The target was a type II toxin-antitoxin system HicA family toxin from Pseudomonadota.

Target sequence: MNGREFVRRARGYAKRTSQAFSFDARRGKGSHGVLYLGDRRTVVQHGELKPGTLRNMLRQLEIPKEDF

Starting nanobody, numbered sequentially along the chain: QVQLVESGGGLVQAGGSLRLSCTASGRTSGIDRVAWFRQAPGKEREFLATVELDDNKTYYMDSVKGRFTISRDKGKNTVYLQMDSLKPEDTAVYYCTAQHEEDDWLPYWGQGTQVTVSS

Predicted structure:
């Protein structure tokens, strides 16, 4: 799973749970951005996400793996 | 494809108010949310507030909740940020962003408008 796919899925989760969502990135070297879900946030890298990184990102956002 | 222009910035005394505007032009169909950010010199960009354009639901970060309000002008492709009870720490360049429903990574950014709050 890459960062773009993670952002897309996280937005879907935000819509299903009626939570605030935003993603702060800029064009150019866009190697990462900051994803906001309610009062929580995580850094999202653009490229492929290692399993440990993905697990930590879901934990930081409080997204159950089964709901992602 | 989409251009955003912020306006309404300026110099204001502490306790004062300003209303910022974010006007979109170009291929604006498919934009489904607008957000406001700010950046003070030497600091990271700060997410402030967002509005979902399909249902007008708004969300505010705690740093601005109760002081800042998003509104929209139907049919003018314009989103406003009403800023009340301004403090010197609100001094920053304010940006609006717009996200297309089909691209969740790269939002459109305006050039920014400077807000300076004097004590």

Every structure and binding effect described here was predicted by computation, and none was measured.

## Mutant 1: P107T

P107, in the binder's CDR3, only grazed target F23 and A25. The predicted effect of P107T on binding was favorable, and this mutant became the incumbent, the design on which further mutations were made. T107 touched the same residues just as lightly, but binder Q99 gained a hydrogen bond to the target F23 backbone, and binder D104 packed against target R11. Removing the rigid proline may have let the loop settle.

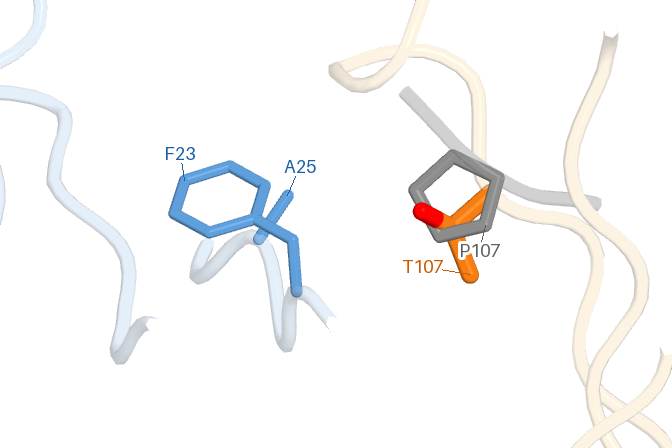
P107T beside target F23 and A25, with the old side chain gray, the new one orange and target residues blue. Throughout, dashed lines are the polar contacts of just the one model drawn; the text follows the consensus of the predictions, so the two can differ.

## Mutant 2: R33T

R33, in CDR1, held its positive charge close to that of target R11. The R33T variant was predicted to bind worse than the incumbent. T33 brushed target F21, and binder D104 gained a salt bridge to target R8, but the Q99 hydrogen bond and a salt bridge from binder D103 to target R4 disappeared. These shifts in CDR3 apparently outweighed any relief from repulsion.

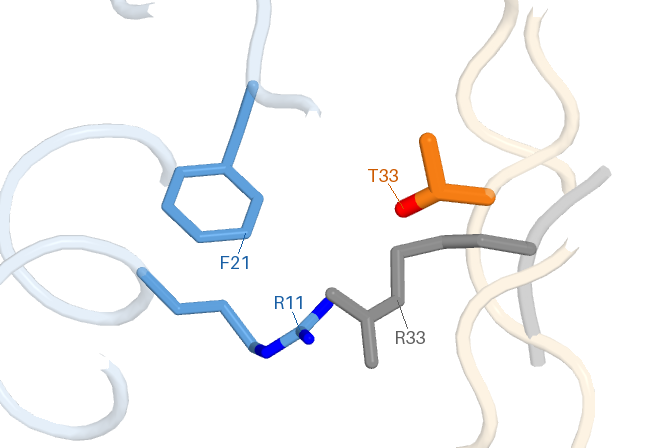
R33T with target R11 and F21.

## Mutant 3: W105L

W105, in CDR3, nestled among target G3, R4, V7, F23, H32, V44 and H46. For modelled binding, W105L was harmful. Leucine still met R4, V7, F23 and H46 but lost the others, suggesting that hydrophobic character could not replace the broad indole ring.

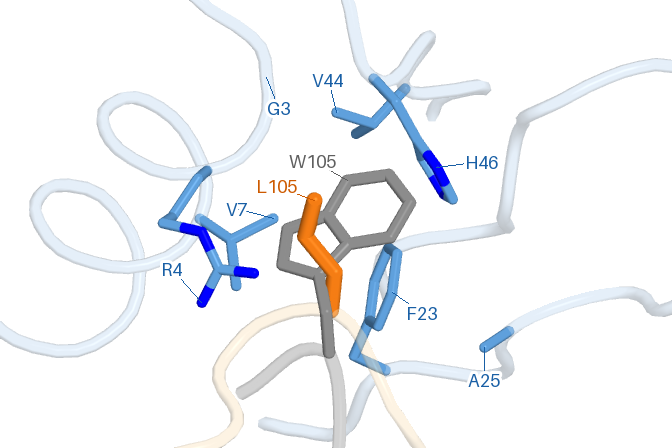
W105L amid target G3, R4, V7, F23, A25, V44 and H46.

## Mutant 4: T28I

T28, in CDR1, had no consistent contact with the target. Were the binder to take on T28I, the expected result would be essentially no change in binding, so the incumbent stayed. Isoleucine found no partner either, probably because this position lay outside the interface.

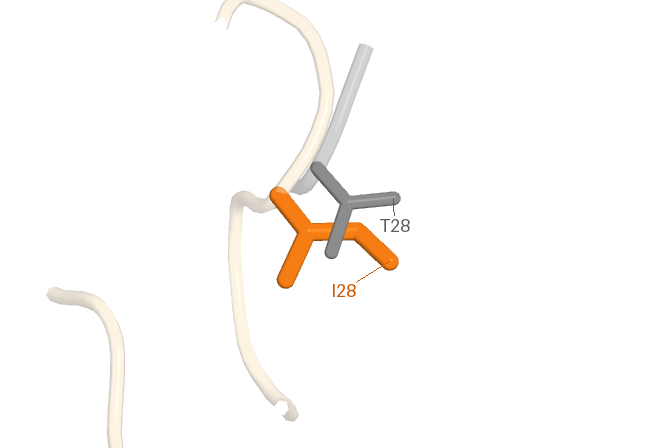
T28I, with no target residue near enough to draw.

## Mutant 5: W105V

W105V put a small, branched side chain where tryptophan had reached from target helix residues G3, R4 and V7 across to F23 and H46. This binder was computed to bind far more weakly than the incumbent. It could not be placed reliably on the target, so its contacts were unknown, but the loss of a major anchor was a plausible cause.

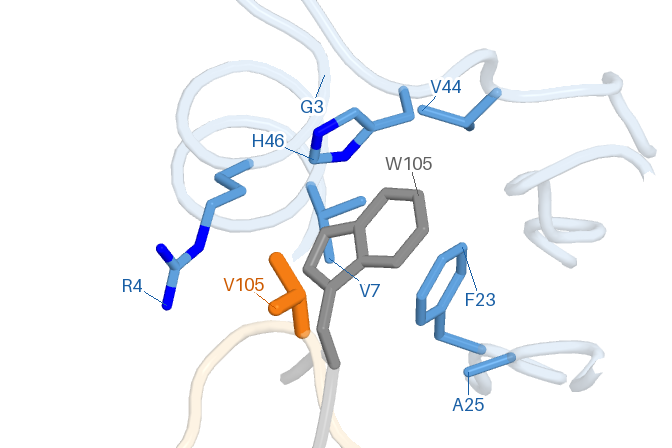
W105V with target residues including R4, V7, F23 and H46.

## Mutant 6: Y59R

Y59, in CDR2, rested against target S18, Q19 and A20. Set against the incumbent, the Y59R variant was about equal in predicted binding and was not kept. Arginine preserved that packing and added hydrogen bonds to the S18 and Q19 backbone. The cost of ordering and desolvating a flexible, charged side chain may have cancelled their benefit.

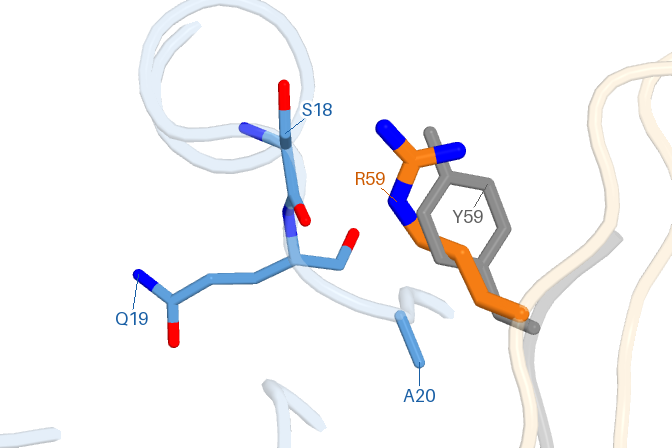
Y59R alongside target S18, Q19 and A20.

## Mutant 7: D54A

D54, in CDR2, formed a salt bridge with target K15. D54A had no appreciable predicted effect, and the incumbent stood. Alanine made no lasting target contact, which suggested that the bridge had been worth little, as is common for ion pairs exposed to water.

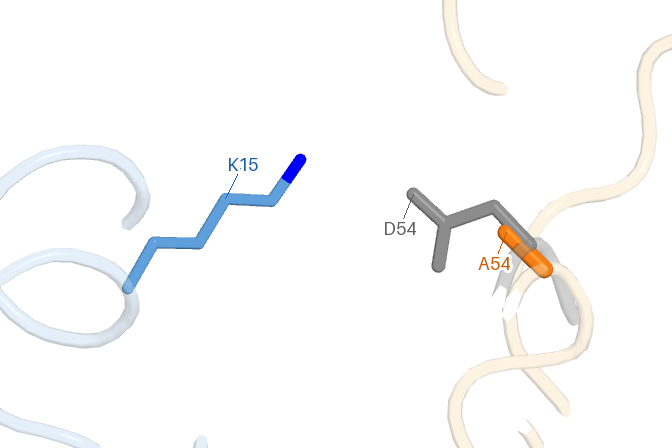
D54A near target K15.

## Mutant 8: W105T

W105T introduced a small polar residue into the target pocket that tryptophan had filled. The variant was modelled to bind worse than the incumbent. Threonine touched target R4, V7 and F23 but no longer G3, H32, V44 or H46. New packing elsewhere, including binder W109 against target R26, seemingly could not make up for the underfilled pocket.

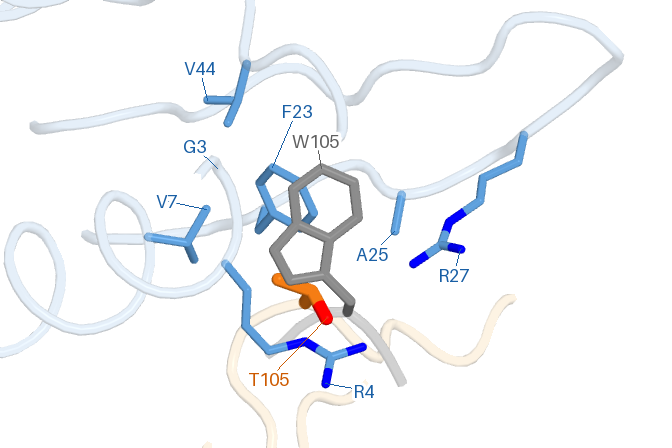
W105T with target G3, R4, V7, F23, A25, R27 and V44.

## Mutant 9: D54E

D54E lengthened the acidic side chain that had paired with target K15. For predicted binding it was inconsequential, and aspartate was retained. Glutamate did not maintain the bridge, although another appeared between binder E44 and target R41. As with alanine, the link to K15 looked dispensable.

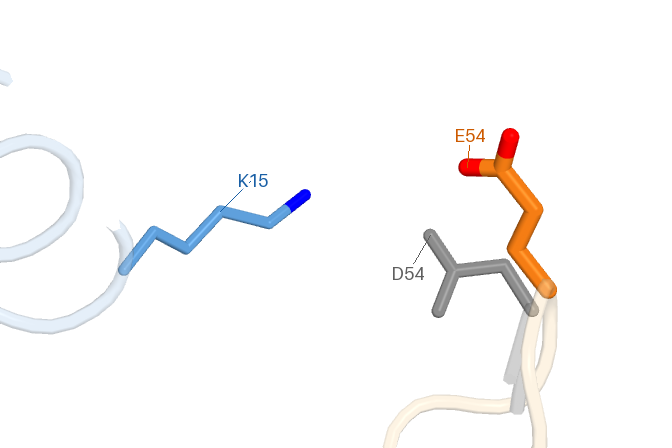
D54E near target K15.

## Mutant 10: A35V+T50S+D104E

A35 in CDR1 and T50 in CDR2 lightly touched target S22 and F21, respectively, while D104 in CDR3 lay against target V7 and R11 and formed a salt bridge with the latter. Were the binder to adopt A35V+T50S+D104E, the predicted result would be weaker binding. V35 and S50 kept their faint contacts, and E104 kept V7 and the bridge but stopped packing against R11. The longer acid may have fitted less well, though no single mutation could be blamed.

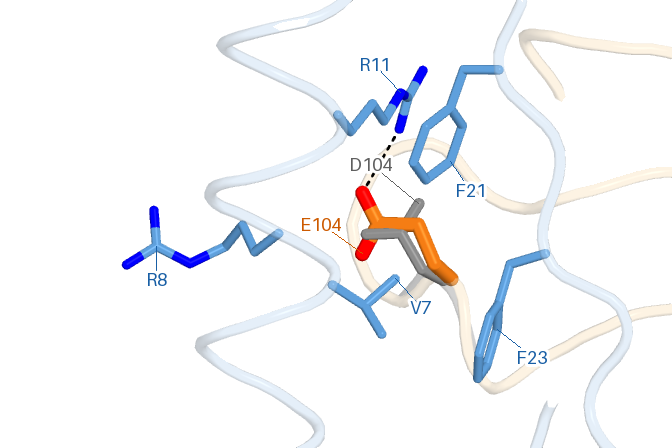
D104E with target V7, R8, R11, F21 and F23.

## Mutant 11: D103N

D103N removed the charge from the CDR3 residue that paired with target R4. This binder was predicted to bind about as strongly as the incumbent and was not carried forward. Asparagine had no stable target contact, while binder R33 gained packing against target R11. Either the bridge contributed little or the new packing offset its loss.

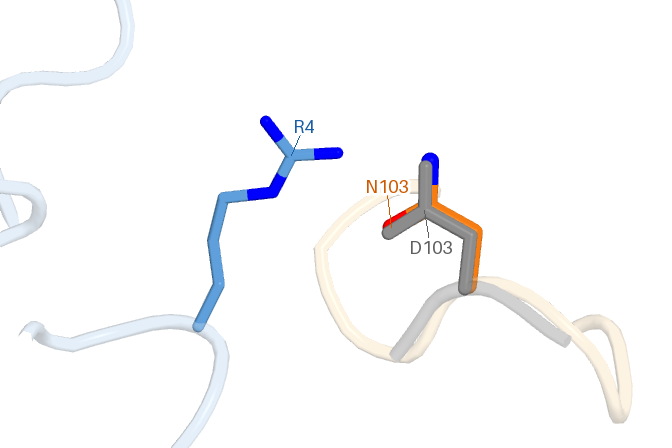
D103N beside target R4.

## Mutant 12: D104V

D104V replaced the aspartate that touched target V7 and paired with target R11. Compared with the incumbent, the variant's computed binding was inferior. Valine packed against target R4 and V7 but lost R11. In this background, nonpolar contact seemed a poor exchange for an acid beside that arginine.

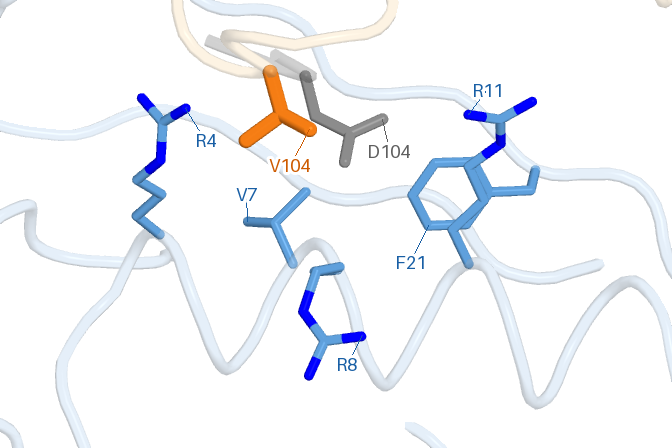
D104V with target R4, V7, R8, R11 and F21.

## Mutant 13: W105P

W105P placed proline where the indole ring had lain among target V7, F23, H32 and their neighbors. The predicted effect was strongly unfavorable. No dependable bound arrangement emerged. Proline probably emptied much of the pocket, and it may also have distorted the loop backbone.

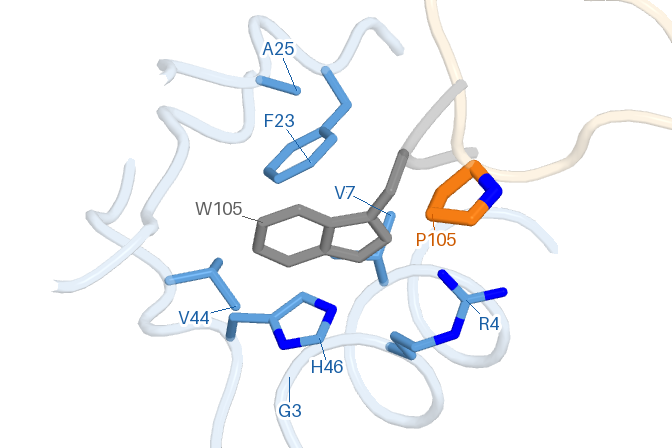
W105P, laid onto the earlier design's pose, with target residues including R4, V7, F23 and H46.

## Mutant 14: L53W

L53, in CDR2, made no sustained contact with the target. The L53W variant was predicted to bind better and became the incumbent, now carrying P107T+L53W. Tryptophan made no sustained contact either. Binder framework residues F37 and F47 gained packing against target S22 and A20, respectively, binder D104 traded target V7 for R8, and binder Q99 lost its hydrogen bond. The binder may have shifted a little, but the contacts did not clearly explain the gain.

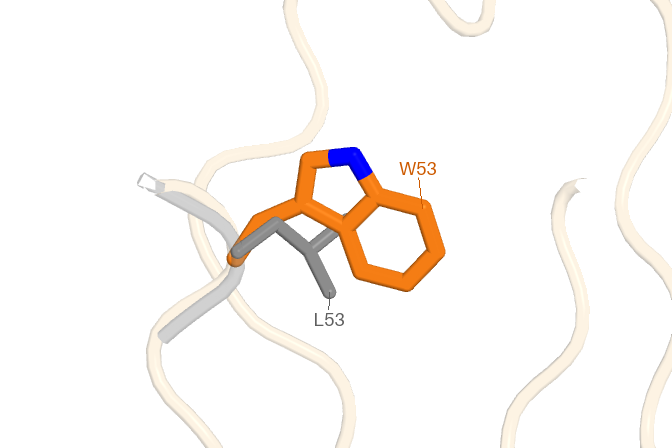
L53W, with no target residue near enough to draw.

## Mutant 15: D104L

In the new incumbent, D104 leaned against target R8. For modelled binding, D104L was very harmful. Leucine reached target V7, R11 and F21, but binder T107 lost a hydrogen bond to the target A25 backbone, and binder D62 approached the similarly charged target D39. Removing the acid may also have left the repulsion between binder R33 and target R11 less well compensated.

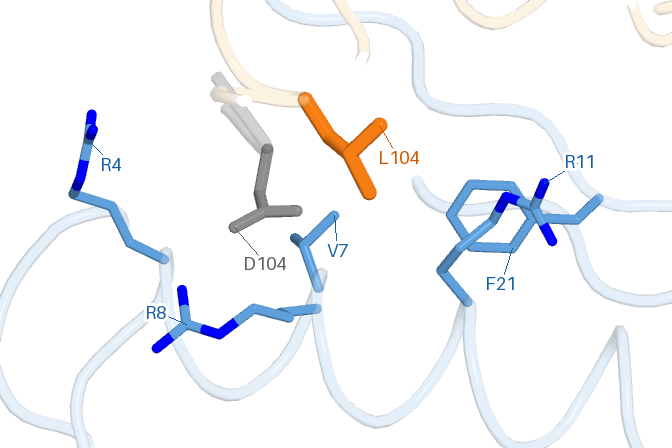
D104L with target R4, V7, R8, R11 and F21.

## Mutant 16: T50L+Q99E+D103N

Binder T50 skimmed target F21, Q99 rested on target F23, and D103 paired with target R4. Were the binder to take on T50L+Q99E+D103N, a large loss of binding would be expected. L50 met target A20, E99 packed against target F21 and R11 and formed a salt bridge with R11, and N103 had no partner. Binder F47 also came away from target S22 and Y36. Disturbed framework packing may have outweighed the new bridge, but the mutations' individual shares were unresolved.

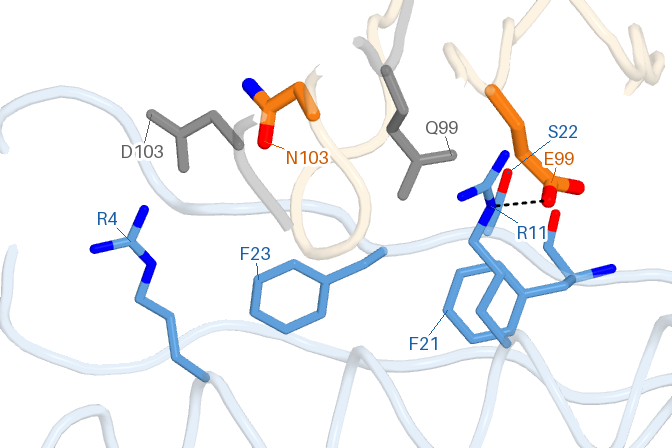
Q99E+D103N with target R4, R11, F21, S22 and F23.

## Mutant 17: R33T

R33T was tried again, now with W53 present and with R33 lying against target F21 as well as near target R11. This binder was computed to bind far more weakly than the incumbent. Threonine had no persistent target contact, and binder D103 again lost its bridge to target R4. Since that bridge had seemed expendable in mutant 11, lost F21 packing or altered loop positioning was a likelier cause.

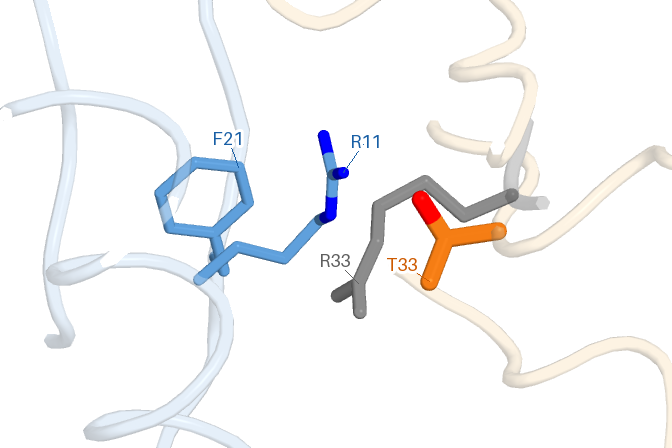
R33T beside target R11 and F21.

## Mutant 18: R33T+H100L+D104L

Binder R33 lay against target F21 and near R11, H100 in CDR3 had no regular target contact, and D104 touched target R8. Set against the incumbent, R33T+H100L+D104L was far superior in predicted binding and was kept. T33 grazed target R11 and F21, L100 found no partner, and L104 packed against R11. Binder E52 gained a salt bridge to R11, while binder Q99 lost its packing against target F23.

R33T and D104L had each been very damaging alone in this same background, so the predicted effects were not additive. Perhaps R33 and D104 had balanced each other's charge, and removing both preserved that balance while freeing target R11 to pair with E52. H100L was never tested alone, however, so the credit belonged to the whole combination.

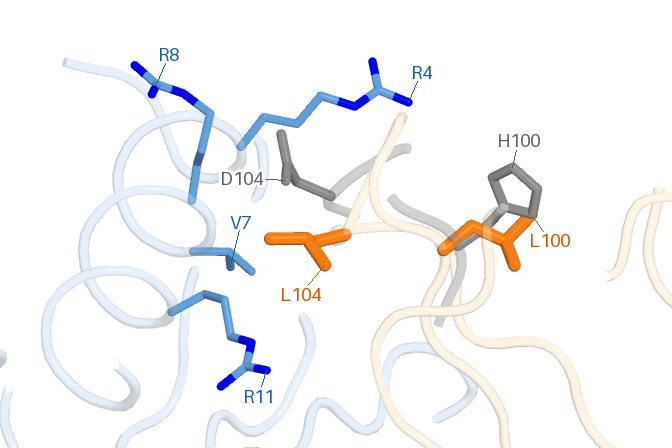
H100L+D104L with target R4, V7, R8 and R11.

## The final design and what the target favored

Mutant 18 was the best design overall. It carried R33T+L53W+H100L+D104L+P107T, had a confidently modelled interface, and was predicted to bind far better than the starting nanobody.

Final sequence: QVQLVESGGGLVQAGGSLRLSCTASGRTSGIDTVAWFRQAPGKEREFLATVEWDDNKTYYMDSVKGRFTISRDKGKNTVYLQMDSLKPEDTAVYYCTAQLEEDLWLTYWGQGTQVTVSS

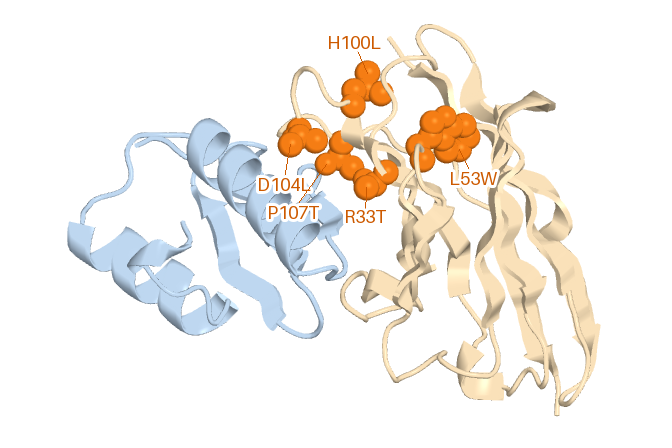
The whole final complex, with the target pale blue, the binder pale orange and side chains that differ from the start as orange spheres.

The predictions most consistently favored a large aromatic side chain at binder position 105, where tryptophan filled the target pocket lined by G3, R4, V7, F23, H32, V44, Q45 and H46. Leucine and threonine fared worse, and valine and proline far worse. A further patch used the binder's aromatic F37, F47 and W109 to cover target A20, S22, D24, R26 and Y36, with salt bridges from binder R45 to target D24 and binder E44 to target R27. These framework residues were never mutated, so their importance was inferred from contacts.

Around target R11, the favored arrangement was acids at binder positions 32 and 52 and leucine packing from 104, accompanied by T33 and L100. Threonine was preferred to proline at binder 107, where it ended up hydrogen bonded to the backbone of target F23 and A25, and tryptophan to leucine at 53, apparently for indirect reasons. Binder positions 28, 54, 59 and 103 tolerated the single mutations tried.

The predictions argued against shrinking binder W105, changing R33 or D104 in isolation, or assuming that an extra hydrogen bond or salt bridge would help. They favored a filled pocket, intact framework packing, and changing the binder residues around target R11 as a group.